Reading a minibinder interface, one mutant at a time

A leucine on a loop, flanked by a glycine and a threonine, is the landmark of this site on a bacterial pleckstrin homology domain-containing protein. The site also takes in a leucine-rich N-terminal helix and several charged residues. The binder has 89 residues and four helices.

Target sequence: MGLLDSLLGNASEVNLEELADELGPILADNEELHLAYKLIRDMFVFTNKRLILIDKQGLTGKKVSYHSIPYKAITHFEVETAGRFDMDSELKLWISGQDKPLVKELKKGTDVVGIQKTIANFML

Starting binder: SSLFDRAIDAYEASPEAFSAEMDAIKDEVRAIVAPELAALFLDALDELEDLFNAVAAAGGDDYPESVLRRRNELEHTLYDLVYEYVQQQ

Predicted structure:
């Protein structure tokens, strides 16, 4: 209801039906969305086939990057927290064929445990 | 939609719409956020507005990476302040 409640971008709630409609044109045959986690400018979208990293770029976020990562291509990942589990964390994903990991900041209020479990469930 | 979406939509529309929307957002903060926390919100919003206005004055599309870095920092600061506000409710 209030202005500020919406500023978190509903870190714990993503409308999967609306997202599925938006992403439908780029989904493969028999591909279904399972989970999504919204960050400040990024979104992690988990399908039965791949992880799609959606990243809004530039000053206004007009340019959007869709980075598709087959689960088999994730060789390992790391989550590092600043101390307590209610603090900011950093996720690193190592992708086969790339020298440097992808690095994503997970702000306090993000379901860091859920993201870790979901990555593990799909990659193993 | 988020406060950022409102600000961005107004920025895209015109300098006048942006100024008016930023003022409206600041007024909403003053109305619902306790003074100490509100001051931090307003400082961040003022700097974000100044940053966007400087980019617009320079032509809009050609800005150094430090602008993006600072915009990201301000967005993270505002996120933290919203998180604190919500926790206090």
């Amino acid at each position: 209801m209030g202005l500020l409640d919406s500023l978190l971008g509903n870190a714990s709630e993503v409308n999967l039906e609306e997202l599925a409609d938006e992403l439908g044109p780029i989904l493969a045959d028999n591909e279904e969305l399972h989970l999504a986690y919204k960050l400040i400018r990024d979104m992690f979208v988990f399908t039965n086939k791949r992880l799609i990293l959606i990243d809004k770029q530039g000053l206004t976020g007009k340019k959007v990057s869709y980075h598709s990562i087959p689960y088999k291509a994730i060789t390992h990942f790391e989550v590092e927290t600043a101390g307590r589990f209610d603090m900011d964390s950093e996720l690193k994903l190592w992708i086969s064929g790339q020298d440097k990991p992808l690095v994503k900041e997970l702000k306090k209020g993000t379901d860091v445990v859920g993201i870790q479990k979901t990555i593990a469930n799909f990659m193993l | 939609s988020s406060l950022f979406d409102r600000a961005i939509d107004a920025y895209e529309a015109s300098p006048e719409a942006f100024s008016a929307e930023m003022d409206a957002i600041k007024d909403e903060v003053r109305a619902i956020v306790a003074p100490e926390l509100a001051a931090l919100f307003l400082d961040a919003l003022d700097e974000l507005e100044d940053l966007f206005n400087a980019v617009a004055a320079a032509g809009g599309d050609d800005y150094p990476e430090s602008v993006l870095r600072r915009r990201n920092e301000l967005e993270h600061t505002l996120y933290d302040l919203v998180y604190e506000y919500v926790q206090q409710q």

Every structure here is a prediction, and every verdict on binding is computed from those structures, not measured. Each mutant is made from the incumbent, the best design so far, and compared with it. Target residues are always marked as such, and all others belong to the binder.

1. Q: What does L68E + Y83W, both in helix 4, do to the starting design? A: The modelled interface is about unchanged. L68 lies against target G58 and L59. E68 gives up the leucine contact but forms a salt bridge with target R41 and a hydrogen bond to the target G58 backbone. W83 covers target K108 and G109, as the tyrosine does. Gains and losses may cancel, and the starting design remains the incumbent.

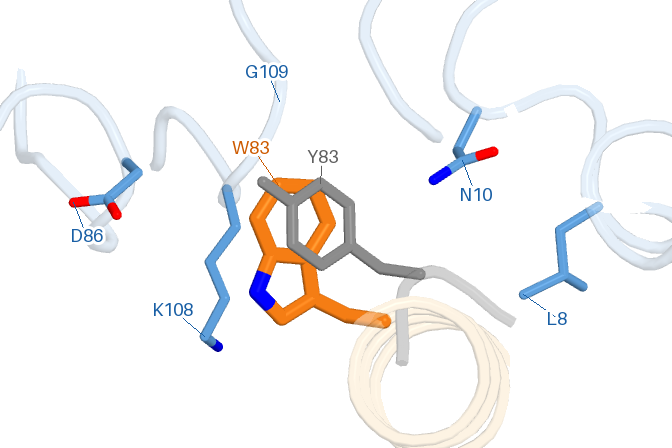
Y83W beside target L8, K108 and G109, with the old side chain gray, the new one orange and target residues blue. Here and below, any dashes link polar atoms that lie close in one sampled model; the text goes by what most predictions agree on, which may be fewer bonds.

2. Q: How does I32M + V55W + E75R fare? A: The modelled interface deteriorates sharply, and no reliable pose emerges. In the incumbent, I32 touches target L4, V55 touches target L59, and E75 pairs with target R41. An arginine at 75 would put positive against positive, and tryptophan may be too large at 55, but either explanation is an inference.

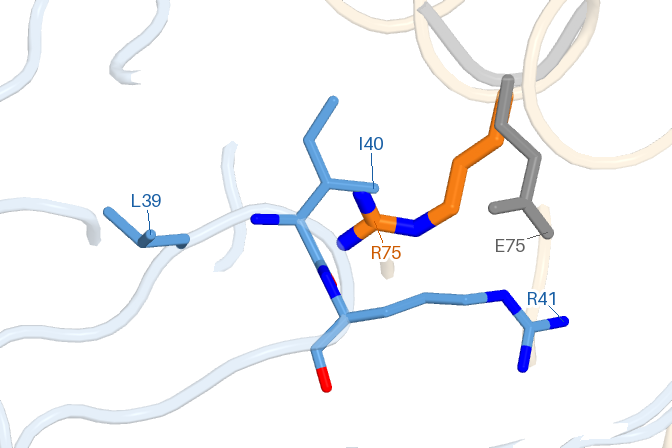
E75R near target L39, I40 and R41, with the mutant laid onto the incumbent's pose.

3. Q: What about F41Y + L68F, in helices 3 and 4? A: The modelled interface deteriorates. F41 rests on target L4, whereas Y41 only grazes target L7. F68 keeps target G58 but loses target L59. Each replacement gives up a nonpolar contact with a leucine, which may outweigh a new contact between I32 and target L3.

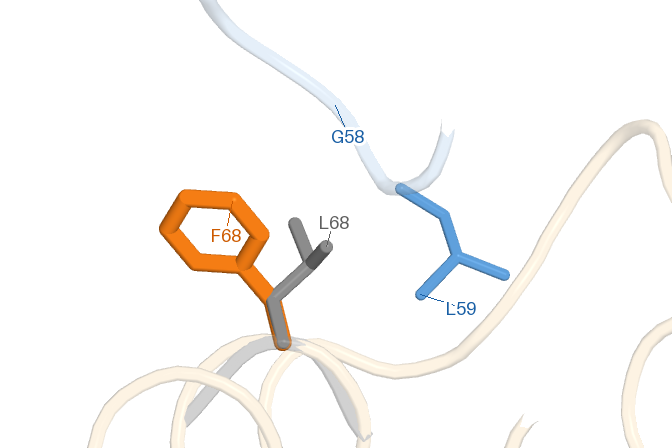
L68F beside target G58 and L59.

4. Q: Where does L3W + I8K + E75Q lead? A: To a steep deterioration of the modelled interface, with no trustworthy placement of the binder. The incumbent sets L3 on target L7 and I8 on target T60, so this mutant brings bulk to one contact and charge to the other. Glutamine also cannot make the salt bridge of E75 with target R41. Any of the three could be responsible.

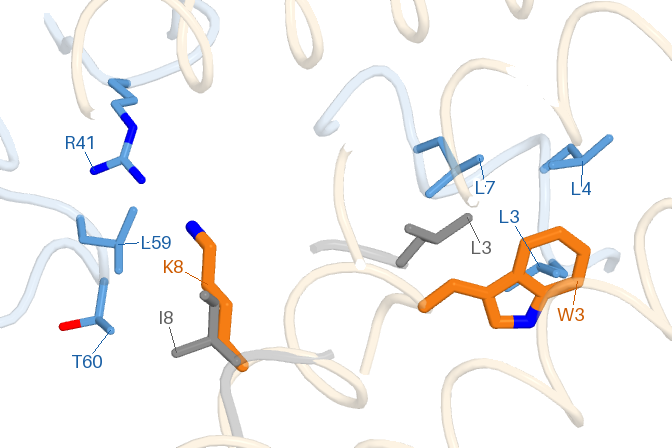
L3W and I8K near target L3, L7, L59 and T60, with the mutant laid onto the incumbent's pose.

5. Q: What happens with S2F + F52I + Y83W? A: The modelled interface deteriorates. F2 loses the serine's contact with target L7, and the smaller I52 no longer holds target L59. Y11 also leaves target T60. W83 adds target L8 to its contacts with target K108 and G109, so the losses elsewhere seem the likelier cause.

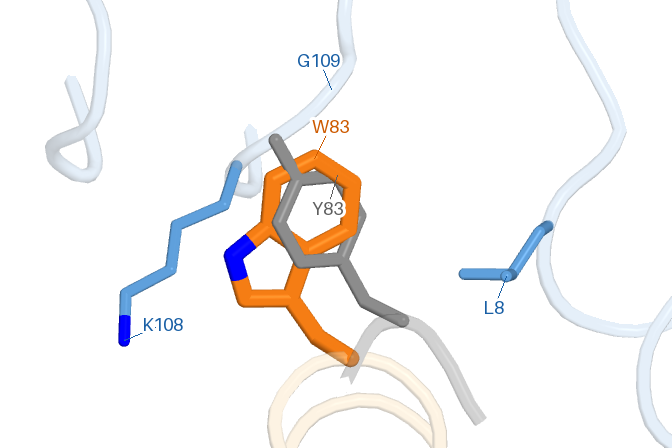
Y83W with target L8, K108 and G109.

6. Q: How does S2Q + H76R + D80W compare? A: Here the modelled interface deteriorates, and the pose is uncertain. In the incumbent, S2 meets target L7, H76 meets target I40, and D80 forms a salt bridge with target K107. Removing that acid while adding an arginine plausibly suits the nearby target R41 and K107 poorly, even though it ends the like-charge encounter of D80 with target D88.

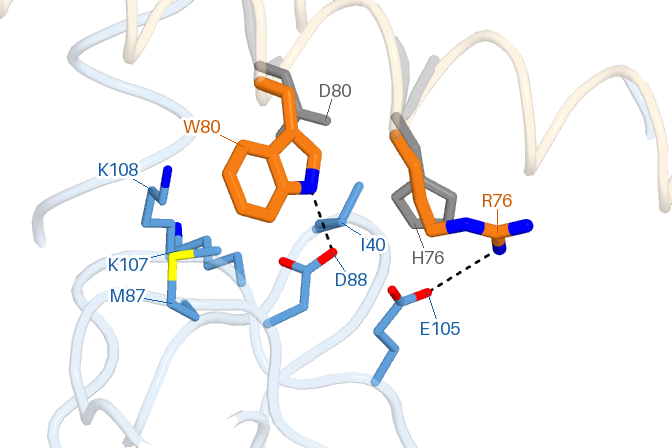
D80W and H76R near target I40, D88, E105 and K107.

7. Q: What is the effect of F4K + D80G? A: A large deterioration of the modelled interface, which leaves no dependable pose. F4 only brushes target L7, but a lysine would bring charge close to that nonpolar side chain. Glycine at 80 cannot pair with target K107 and tends to loosen a helix. The two effects cannot be separated.

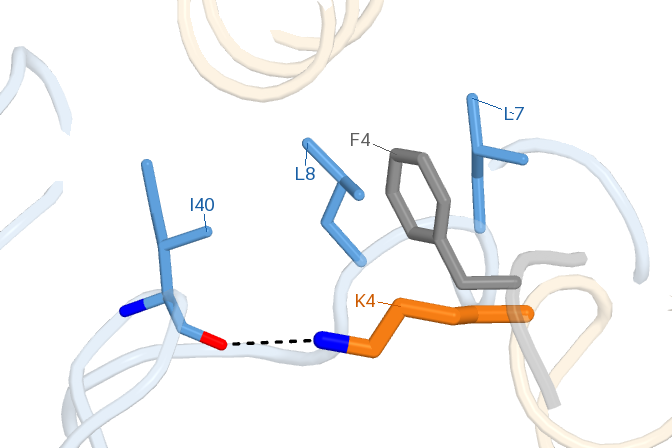
F4K near target L7, L8 and I40.

8. Q: What comes of E12L + F41I, in helices 1 and 3? A: The modelled interface improves. Like the glutamate, L12 lies against target K62, perhaps along the hydrocarbon part of the lysine. I41 makes no consistent contact, where F41 touches target L4. Meanwhile binder L3 shifts from target L7 to target L3, and Y79 gains packing with target K108. These contacts do not clearly explain the gain. Both replacements pass into the new incumbent.

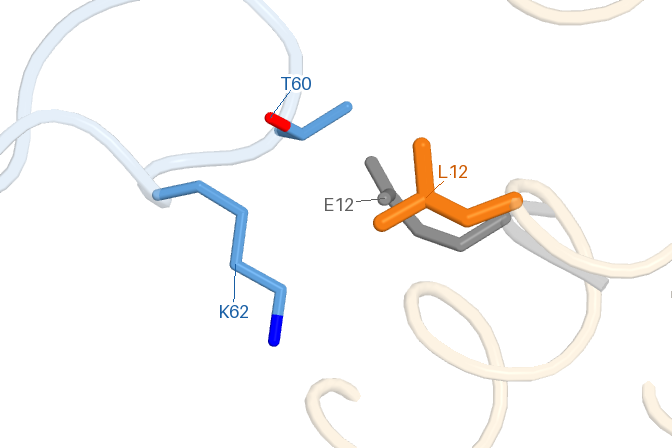
E12L beside target T60 and K62.

9. Q: How does the interface respond to S1Q + R71L? A: The modelled interface deteriorates. R71 sits near the like-charged target R41, but it also leans on that residue and on target L59, and donates a hydrogen bond to the target G58 backbone. L71 keeps only the leucine contact. The arginine's reach and hydrogen bonding appear to be worth the repulsion, although Q1, whose backbone now bonds to target S6, changes too.

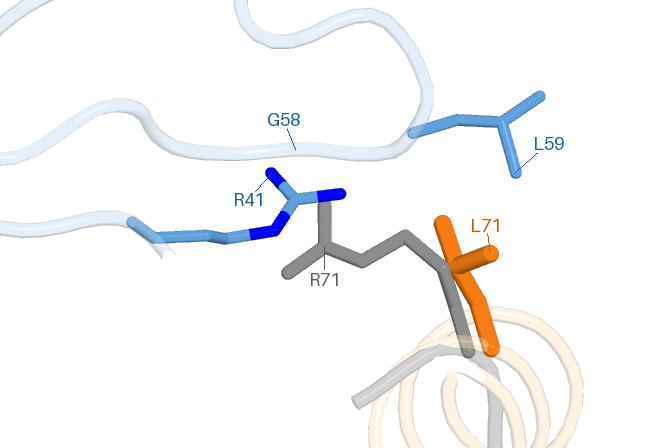
R71L among target R41, G58 and L59.

10. Q: What does S2I + I25H + Y85F bring? A: A deterioration of the modelled interface. I2 makes only glancing contact with target S6 and I40, H25 settles against target L3, and F85 keeps the tyrosine's contact with target L4. Elsewhere I32 loses target L4. That loss may matter, but with other contacts gained, the cause is unclear.

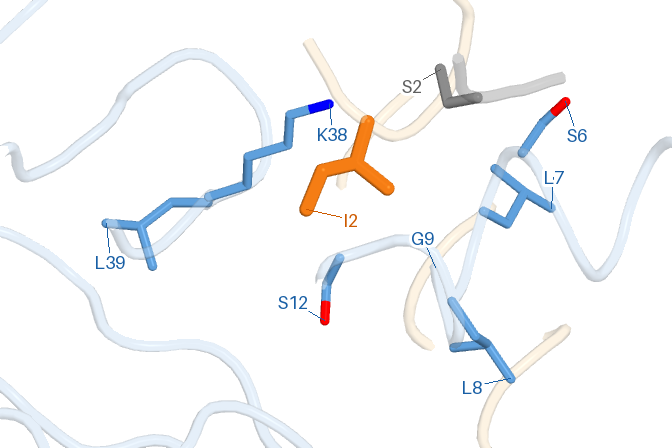
S2I near target S6, L7 and L8, with the incumbent laid onto the mutant's pose.

11. Q: And R69D + V86Y, both in helix 4? A: The modelled interface holds level. Neither residue at 69 engages the target steadily. V86 rests on target L8, while Y86 instead reaches target L4 and D5, hydrogen bonding to the aspartate's side chain and backbone. New hydrogen bonds need not give a net gain, perhaps because they compete with water. The incumbent stays.

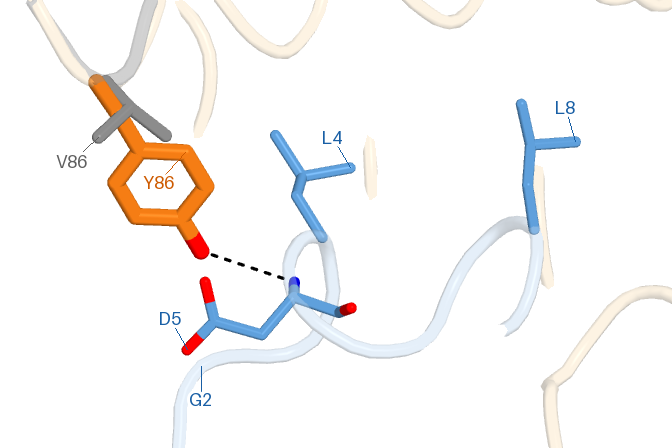
V86Y near target L4, D5 and L8.

12. Q: What follows from F4M + H76D + Y83F? A: The modelled interface improves. H76 touches target I40 and K107 and hydrogen bonds to target E105. D76 trades these for a salt bridge with target R41, despite having the acidic target E105 close by. F83 stays on target K108 and G109, and M4 makes no lasting contact. The new charge pair is an attractive explanation, but no mutant isolates it. All three replacements are carried forward.

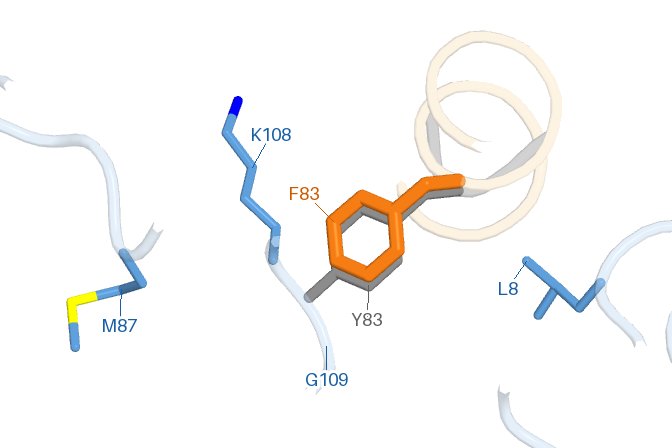
Y83F beside target L8, K108 and G109.

13. Q: How does A7V + I8V + E36G turn out? A: The modelled interface neither improves nor deteriorates appreciably. Positions 7 and 36 make no regular contact with the target before or after. V8 touches target T60 just as I8 does, suggesting that the shorter branched side chain is enough there. The incumbent is kept.

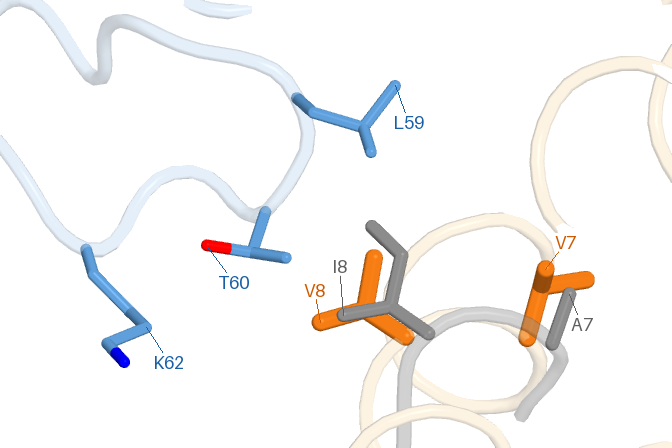
I8V and A7V near target L59, T60 and K62.

14. Q: What happens under L3S + V67L? A: The modelled interface deteriorates. S3 still touches target L7 and adds a backbone hydrogen bond with target S6, while L67, like the valine, merely skims target L59. The binder's first few residues make new bonds to the target helix, but V82 loses target L7 and E75 loses its packing against target R41. The rearrangement may cost more than it returns.

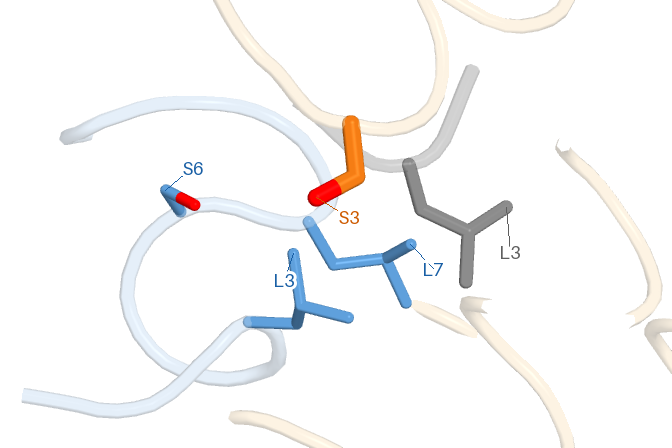
L3S beside target L3, S6 and L7.

15. Q: What is the result of V29R + V86W, in helices 2 and 4? A: The modelled interface deteriorates severely. The binder shifts position, W86 loses the valine's contact with target L8, and L3 and L12 come away from target L7 and T60. Position 29 has no stable target contact either way, so an arginine there might disturb the binder's own packing. Bulk at 86 is a doubtful explanation by itself, since the mutant with Y86 holds level.

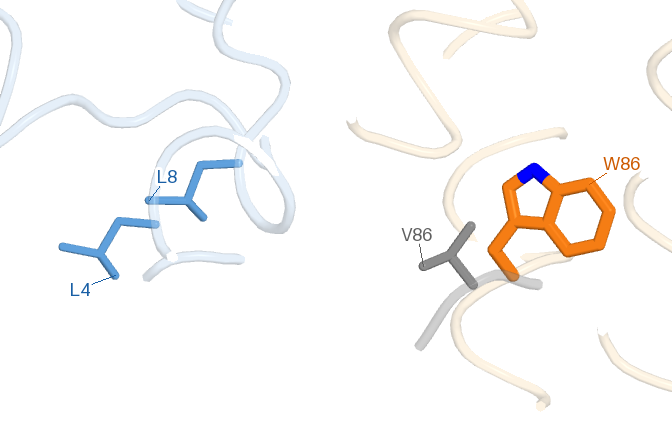
V86W near target L4 and L8.

16. Q: How does Y63E + D76Y measure up? A: The modelled interface deteriorates. E63, in a binder loop, keeps both the tyrosine's contact with target L59 and its hydrogen bond to that residue's backbone. Y76 spreads over target I40, E105 and K107 but forfeits the salt bridge with target R41. This fits a preference for an acid at 76, though the loss of the ring at 63 may contribute.

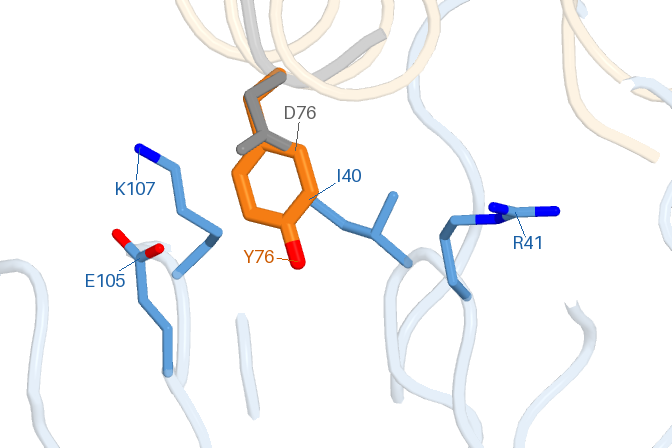
D76Y among target I40, R41, E105 and K107.

17. Q: What does E47Q + F83Y do? A: The modelled interface deteriorates. Position 47 stays clear of steady target contact, and Y83 covers target K108 and G109 just as F83 does. Further off, E75 loses packing with target R41 and V82 with target L7. The result hints that position 83 is better without the hydroxyl, but its own contacts do not show why, and E47Q also removes a negative charge.

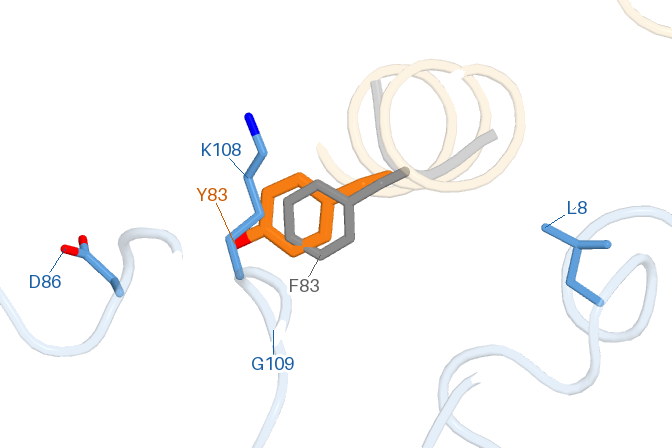
F83Y beside target L8, D86, K108 and G109.

18. Q: What about I8V + L68E + V82A? A: The modelled interface improves. V8 keeps target T60. E68 lies against target G58, like the leucine, and adds a hydrogen bond to its backbone. The smaller A82 touches target L4 and L7 in place of target L7 and L8. Elsewhere, Y11 gains target L59 and N72 hydrogen bonds to target R41. I8V and L68E each appear earlier in mutants that hold level, so the gain may come from V82A or from the combination. All three are kept.

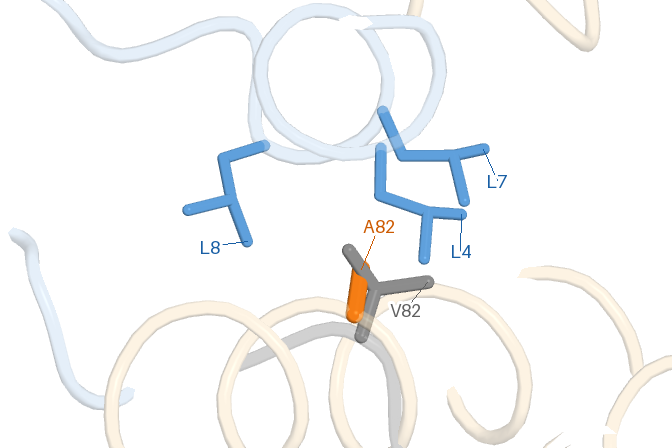
V82A beside target L4, L7 and L8.

This last incumbent is the best design overall, with a confidently predicted interface that is much improved over the start. It carries F4M + I8V + E12L + F41I + L68E + H76D + V82A + Y83F.

Final binder: SSLMDRAVDAYLASPEAFSAEMDAIKDEVRAIVAPELAALILDALDELEDLFNAVAAAGGDDYPESVERRRNELEDTLYDLAFEYVQQQ

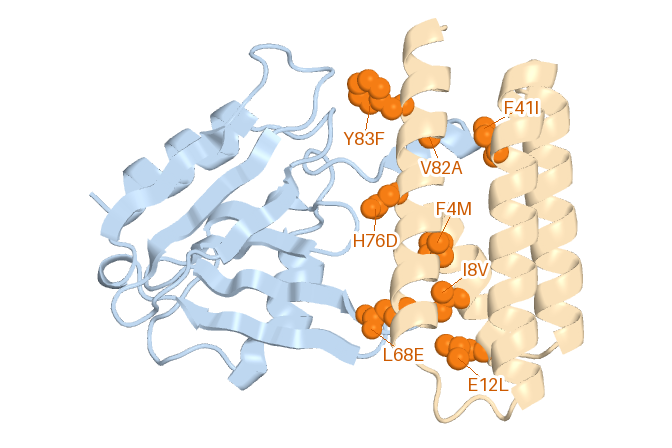
The whole final complex, with the target pale blue, the binder pale orange and the side chains that differ from the start as orange spheres.

What does this target want from a binder? Around target L59, the predictions favor nonpolar and aromatic side chains at Y11, F52, V55 and Y63, together with hydrogen bonds to the loop's backbone from Y63, E68 and R71. Next door, V8 and L12 supply aliphatic contacts to target T60 and K62.

The leucines of the target's N-terminal helix take mostly nonpolar partners: L3, I32, I41, A82, Y85 and V86, with alanine large enough at 82. For the basic patch, the predictions favor acids on helix 4, with E75 and D76 facing target R41, helped by the polar N72, and D80 facing target K107. The rings of Y79 and F83 cover the stretch around target K108.

The models argue against removing those acids, putting arginine at 75 or 76, replacing R71 with leucine, or thinning the packing around target L59. Tryptophan at 3, 55, 80 or 86 appears only in mutants whose modelled interface deteriorates. Because every replacement is tested alongside others, these are predicted tendencies, and whether any of these designs really binds is unknown.